# A nanobody against an actinomycete redoxin domain

The starting design was a nanobody whose three binding loops, CDR1 to CDR3, lay against a redoxin domain-containing protein from Actinomycetes. Nothing was measured: every structure and every effect on binding came from computation. Residues are numbered sequentially along each chain, without an antibody scheme.

Target: IRGLHCPVCRKQLSELDKRLTDLREAGVGRVVAVSMESAERSAQLVEQWHLDNLPVAHGLSEEAARDWGLHLSHAIKDGEPDVFNEPGMFVLDQDGTLFWSSVASMPFGRPAVDDLIAGLRFVQKHDYPARGAA

Starting nanobody: QVQLQESGGGLVQAGGSLRLSCAASGSFSDGLLVDWDRQAPGKQRELVATIQDAGNKNYADSVKGRFTISRDNAKNTVYLQMNSLKPEDTAVYYCNAYNIFFRRRARFYWGQGTQVTVSS

The predicted pose of the binder on its target:
């Protein structure tokens, strides 16, 4: 996620926080939100957005964000960090290999939680393999 | 590769306390999350607590106020202090860790489990 400055991130994480049981039933054992934010701003984010169940990790490095393929942005207004990552979603197998990814250059156009859950249930039901490996 | 070893489980009377330890063979990185799960007989595995650092901890509702997760970086060890134990806390407790700063992958580390039995 982009961070505390992003209302679209707030909406997405608030929904995920309520849907963790559905994700577990669809085969996801662990969900974590990650940002480049400081520990202090991440704690404010958790408190202000009432994320009671969803773990939020902070301190994602610029190098790690680029290694995952995330886009980075510079601040364009007050309240934004000098540099921060744009959104990405990564679903990993139990051995830590990438199964499913969605990366955006904008705060918009993220996978809807219902679409993610439906896709994960399809994958689980049909033993559907990872695609995009060519 | 990091190896995780749980210890501190055992038999305890209801209302008692135990401290579980999760020792790592390698150094925990700043991006490494550590959690404690538990699995009671015939039940699904459930998340108990998660820690990234002293200011970033999460607890399941069933254990809030009774359990405390902590991390000692000098000893590469994560602890679960379990107070006011109840018979429903009886389970195998697993320590798990993952590092999200690895290139295009996470590294997952799974503990072997330690038994906690709470008698009434």

In CDR1, Leu33 rested on target Val32 and Ala57, while Asp35 formed a salt bridge with target Arg30. CDR2 hydrogen-bonded along the target strand from Val56 to His58. CDR3 spread farther, placing Ile100 on target Val34, Phe101 on target Gly59 and Leu60, and Phe108 on target Leu92, Gln94 and Gly96.

## p.Thr50Val, p.Ile100Arg, p.Arg105Asn

Predicted binding was far weaker than the starting design's, and the mutant had no reliable pose. Of the replaced residues, only Ile100 had made a firm contact. Putting a charge against hydrophobic target Val34 was a plausible cause.

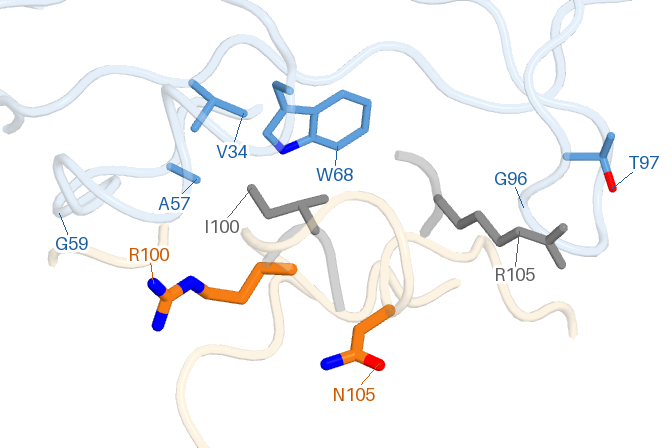
p.Ile100Arg and p.Arg105Asn near target Val34 and Trp68, with old side chains gray, new ones orange and target residues blue. The close-ups each come from a single predicted structure, whose polar contacts are dashed; some don't hold up in repeat predictions, and the text doesn't count them.

## p.Asp53Asn, p.Asn56Lys, p.Tyr98Asn

These edits were predicted to be highly detrimental. Asp53, Asn56 and Tyr98 had hydrogen-bonded to target His58, Val56 and Arg30, respectively. With all three changed, no convincing pose emerged, leaving the blame unassigned.

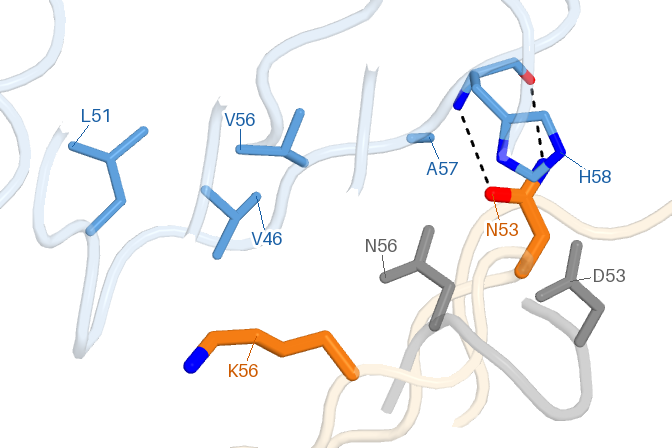
p.Asn56Lys and p.Asp53Asn near target Val56 and His58.

## p.Ala54Pro, p.Asn58Thr, p.Arg105Gly

Once these edits were made, the modelled interaction was greatly strengthened. In CDR2, Asn58 had only grazed the target, whereas Thr58 settled against its Asn53 and Pro55. Framework Lys64 gained a hydrogen bond to the backbone of target Asp52. Pro54 and Gly105 made little or no contact, though they may have reshaped their loops. This mutant became the best design so far.

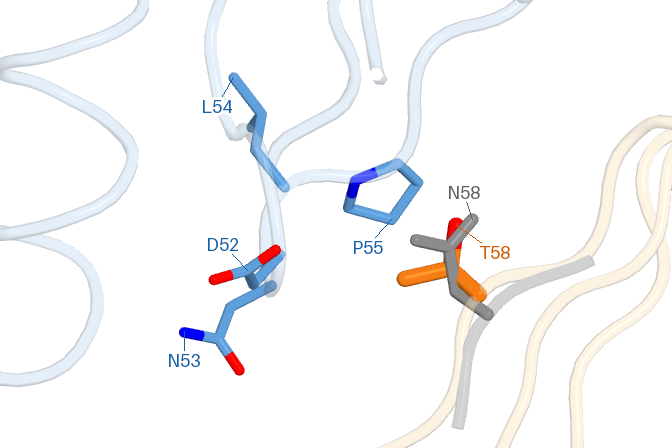
p.Asn58Thr beside target Asn53 and Pro55.

## p.Asp35Glu, p.Asn96Asp, p.Arg103Val, p.Gly105Ser

The computed effect was strongly unfavorable, with no dependable pose. Asp35 had paired with target Arg30, and Arg103 had lain against target Asp67 and Trp68. Valine's shorter reach may have mattered, but the edits could not be separated.

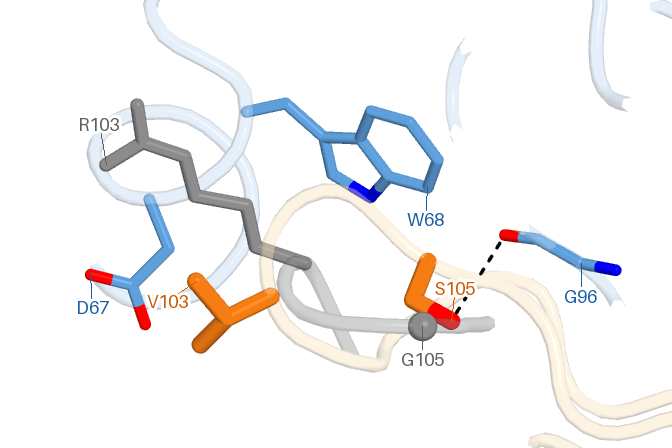
p.Arg103Val and p.Gly105Ser near target Asp67, Trp68 and Gly96.

## p.Asp53Ser, p.Arg104Asn, p.Phe108Lys

Predicted binding weakened relative to the best design so far. Ser53 lost aspartate's hydrogen bond to target His58, and Lys108 left the patch that phenylalanine had covered, merely brushing the like-charged target Arg30. Either loss seemed more important than Arg104's faint contact.

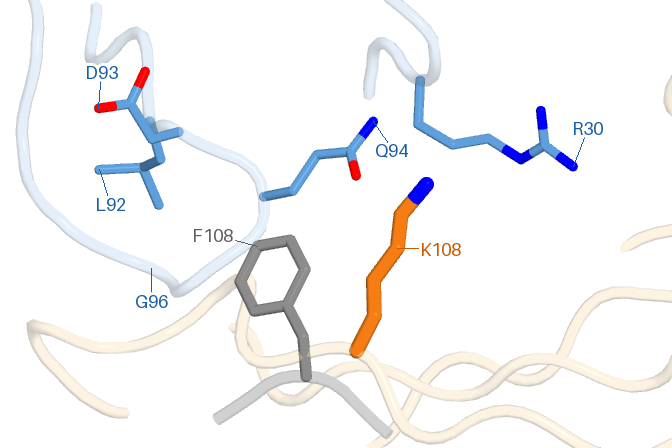
p.Phe108Lys near target Arg30, Leu92 and Gln94.

## p.Gln52Thr, p.Thr58Asn, p.Phe101Asn, p.Arg104His

This combination was predicted to harm binding severely. All four new residues formed hydrogen bonds, but Thr52 lost target His58, Asn58 lost target Pro55, and Asn101 no longer lay flat on target Gly59. Polar groups must shed water to bind, so the new bonds may not have repaid the lost packing.

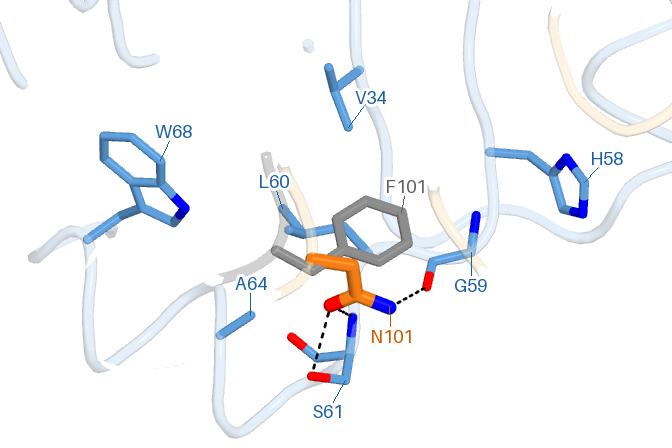
p.Phe101Asn beside target Gly59, Leu60 and Ser61.

## p.Thr58Ile, p.Tyr98Arg, p.Phe101Ile

With these edits, the modelled interaction was badly undermined and the pose became uncertain. Tyr98 had rested on target Arg30, which an arginine might repel. Phe101's ring and Thr58's hydroxyl disappeared at the same time.

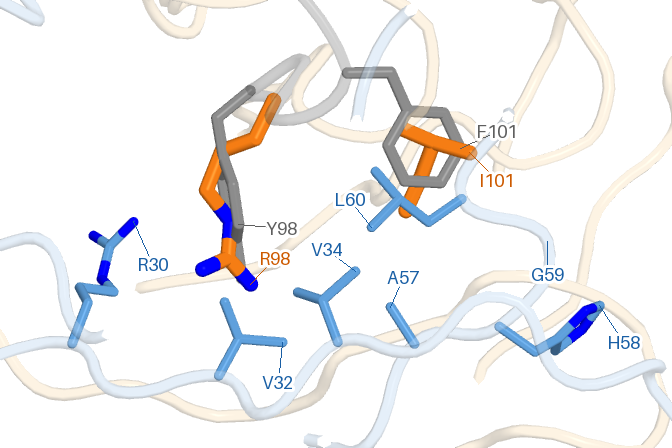
p.Phe101Ile and p.Tyr98Arg near target Arg30, Gly59 and Leu60.

## p.Gly55Asp, p.Phe101Tyr, p.Phe102Ser

The predicted effect was unfavorable. Tyr101 kept phenylalanine's packing and added a hydrogen bond to the backbone of target His58. However, Thr58 slipped off target Pro55, and the binder's Asp61 approached target Asp52, possibly causing repulsion. Asp55 and Ser102 made only glancing contacts.

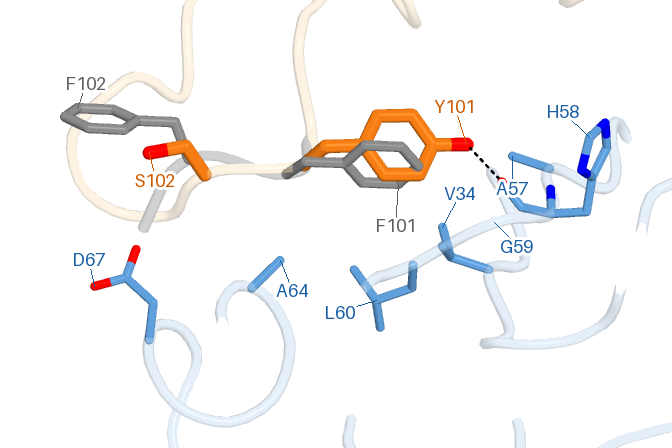
p.Phe101Tyr and p.Phe102Ser near target His58, Leu60 and Asp67.

## p.Leu32Phe, p.Gly55Asp, p.Asn56Ala, p.Phe102Ser

Predicted binding improved, and this mutant became the best design so far. Asp55 reached target Ala39, which glycine had not, while Ala56 gave up asparagine's hydrogen bond. Phe32 and Ser102 contributed little contact. Farther along CDR3, Arg107 met target Asp95, and Phe108 traded some packing for a backbone hydrogen bond with target Gln94. Two edits were shared with the previous mutant, casting suspicion on its Tyr101.

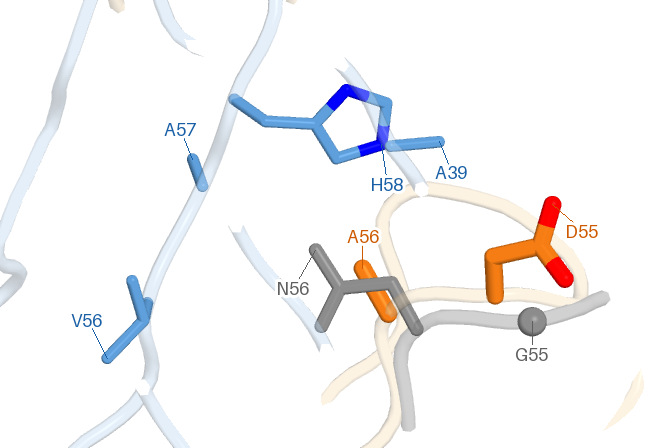
p.Asn56Ala and p.Gly55Asp near target Ala39, Val56 and His58.

## p.Asp55Ser, p.Ser102Arg, p.Ala106Leu

These edits were predicted to be roughly neutral and were not kept. Ser55 exchanged target Ala39 for a hydrogen bond to target His58, Leu106 extended beyond target Trp68 to Leu92, and Arg102 stayed peripheral. Lost contacts with target Gln94 and Asp95 may have offset the gains.

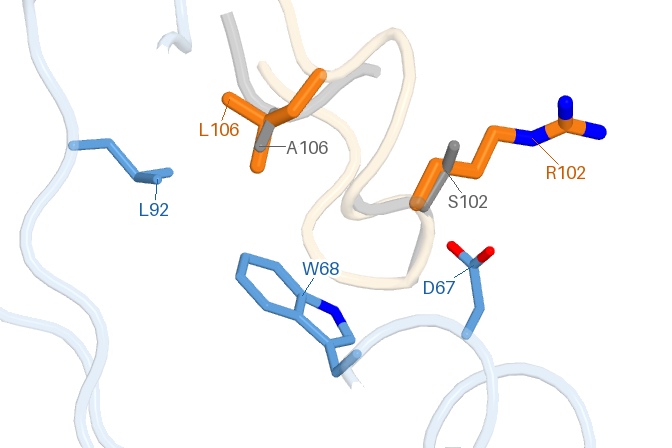
p.Ala106Leu and p.Ser102Arg near target Asp67, Trp68 and Leu92.

## p.Leu33Tyr, p.Thr58His, p.Asn96Trp, p.Ile100Val

Once these were made, the modelled interaction suffered. Val100 retained isoleucine's contacts, but Tyr33 left target Val32, and His58 abandoned target Asn53 and Pro55. Trp96 pressed on target Arg30 while other packing there vanished, suggesting that the bulkier residues displaced their neighbors.

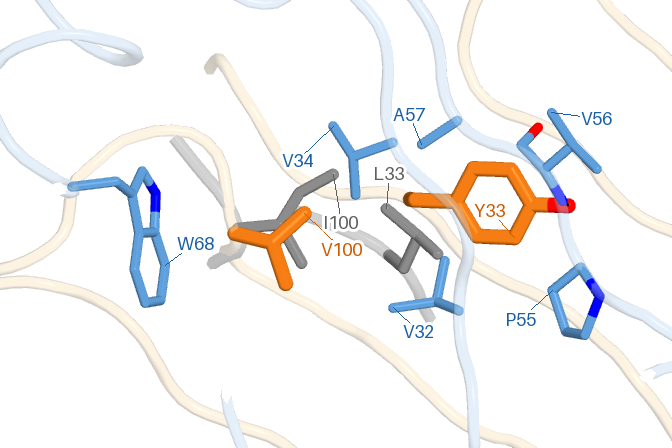
p.Ile100Val and p.Leu33Tyr near target Val32, Val34 and Ala57.

## p.Tyr59Arg, p.Ile100Arg, p.Ser102Leu

The computed effect was sharply unfavorable, leaving no trustworthy pose. Tyr59 and Ser102 had been marginal contacts. As in the first mutant, arginine replacing the isoleucine on target Val34 was the likeliest culprit.

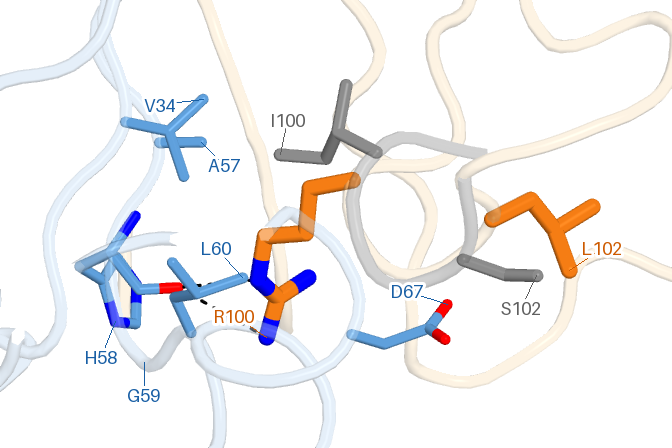
p.Ile100Arg and p.Ser102Leu near target Val34 and Asp67.

## p.Thr58Ser, p.Phe101Gln, p.Arg103Phe

Predicted binding fell far below the best design so far. Ser58, lacking threonine's methyl group, made no lasting contact. Gln101 replaced ring packing on target Gly59 with hydrogen bonds, and Phe103 reached target Leu98 but removed a positive charge beside target Asp67. The added contacts apparently did not compensate.

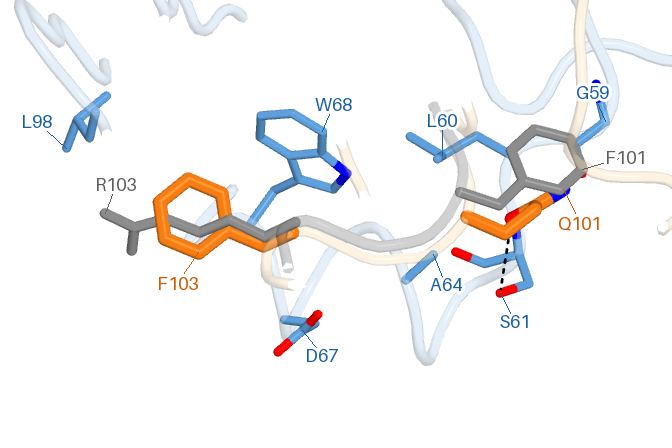
p.Phe101Gln and p.Arg103Phe near target Gly59, Asp67 and Leu98.

## p.Ile100Leu, p.Phe101Pro, p.Phe108Leu

These CDR3 edits were predicted to be very damaging. The pose shifted: Leu100 left target Val34, Pro101 left target Gly59 and Leu60, and Leu108 left target Arg30 and Gln94. Shape appeared to matter as well as hydrophobicity, and proline may have distorted the loop.

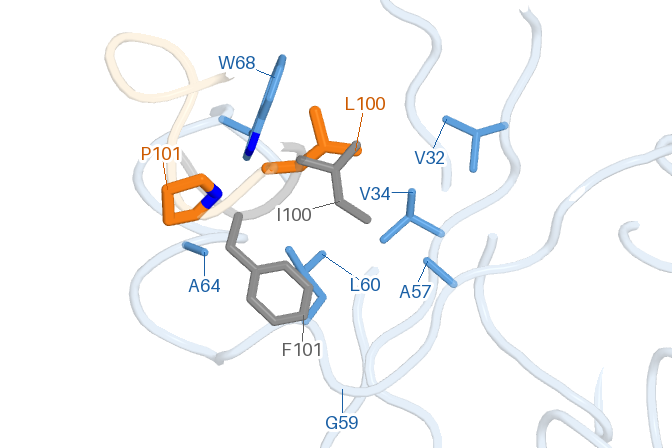
p.Ile100Leu and p.Phe101Pro near target Val34, Leu60 and Trp68.

## p.Thr58Tyr, p.Phe101Tyr, p.Arg103Gly

After these edits, the modelled interaction was much weaker. Both tyrosines added hydrogen bonds to the target backbone, but Gly103 lost arginine's hold on target Asp67 and Trp68. Contacts with target Gln94 and Asp95 also faded, perhaps because glycine loosened CDR3.

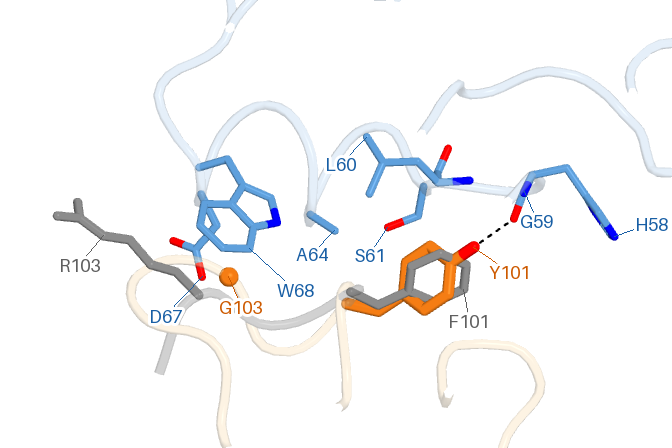
p.Phe101Tyr and p.Arg103Gly near target His58, Asp67 and Trp68.

## p.Leu33Tyr, p.Thr58Ser, p.Phe101Arg, p.Phe108Glu

The predicted effect was heavily unfavorable, and no pose was credible. All four original residues had packed against the target. Replacing both phenylalanines with charged side chains probably removed important nonpolar surface.

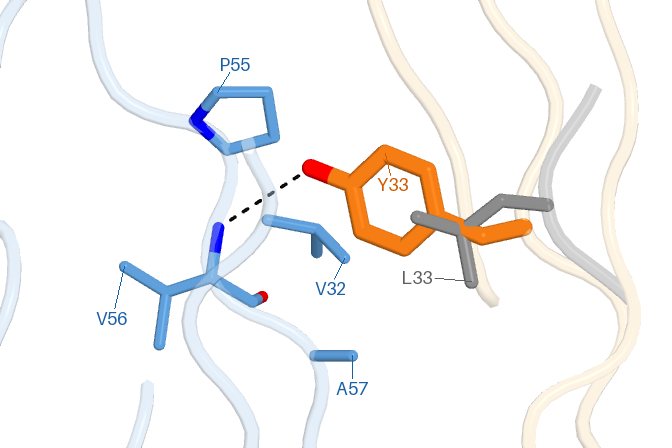
p.Leu33Tyr near target Val32, Pro55 and Ala57.

## p.Lys57Ile, p.Ile100Val, p.Ala106Leu

Predicted binding was essentially unchanged, so the edits were set aside. Val100 still covered target Val34, suggesting that a smaller beta-branched residue was tolerated. Leu106 rested on target Trp68 as alanine had, and position 57 stayed out of contact.

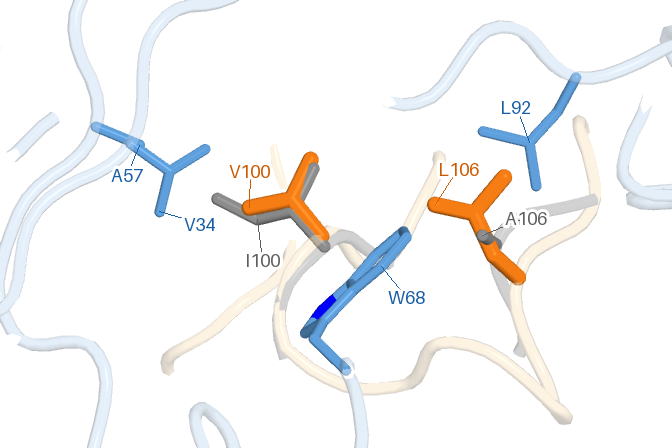
p.Ile100Val and p.Ala106Leu near target Val34, Trp68 and Leu92.

## p.Asp35Ala, p.Lys57Ile, p.Ala106Ile

These edits were predicted to be beneficial and were kept. Ala35 surrendered the salt bridge to target Arg30, but the binder's Asn96 gained a hydrogen bond to that arginine. Ile57 made no steady contact, while Ile106 spanned target Trp68 and Leu92. That packing may have helped, although leucine had once reached both without a net gain.

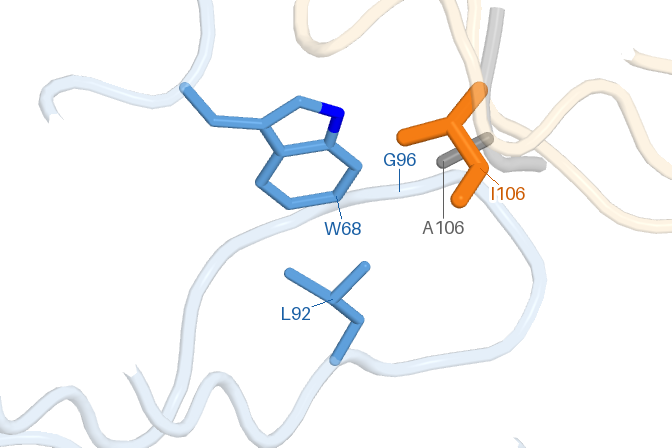
p.Ala106Ile beside target Trp68 and Leu92.

## The resulting design

This last mutant was the best overall, with a confidently modelled interface and far better predicted binding than the start. It carried p.Leu32Phe, p.Asp35Ala, p.Ala54Pro, p.Gly55Asp, p.Asn56Ala, p.Lys57Ile, p.Asn58Thr, p.Phe102Ser, p.Arg105Gly and p.Ala106Ile.

Final nanobody: QVQLQESGGGLVQAGGSLRLSCAASGSFSDGFLVAWDRQAPGKQRELVATIQDPDAITYADSVKGRFTISRDNAKNTVYLQMNSLKPEDTAVYYCNAYNIFSRRGIRFYWGQGTQVTVSS

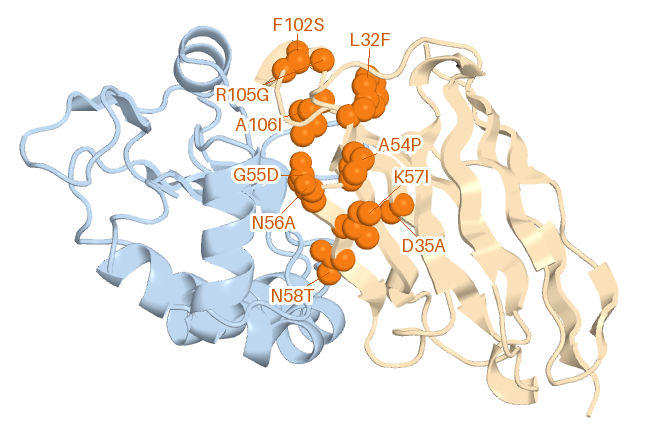
The final complex, with the target pale blue, the binder pale orange and side chains differing from the start as orange spheres.

## What this target wants from a binder

Because edits came in groups, each preference remained an inference. The predictions favored a nonpolar core: Leu33 on target Val32 and Ala57, isoleucine or valine at 100 on target Val34, and Phe101 on target Gly59 and Leu60. Beside it, they favored Arg103 at target Asp67 and Trp68, Ile106 on target Trp68 and Leu92, and Phe108 at target Gln94.

In CDR2, they favored Gln52 and Asp53 bonding to target His58, with compact Thr58 against target Asn53 and Pro55. Target Arg30 was served by Tyr98, Asn96 and a salt bridge from framework Asp37, and the binder's Asp35 was dispensable in that setting. Positions 57 and 102 tolerated varied side chains.

The predictions argued against charges at binder positions 100, 101 and 108, against tyrosine at 33, and against trading well-fitted packing for extra hydrogen bonds.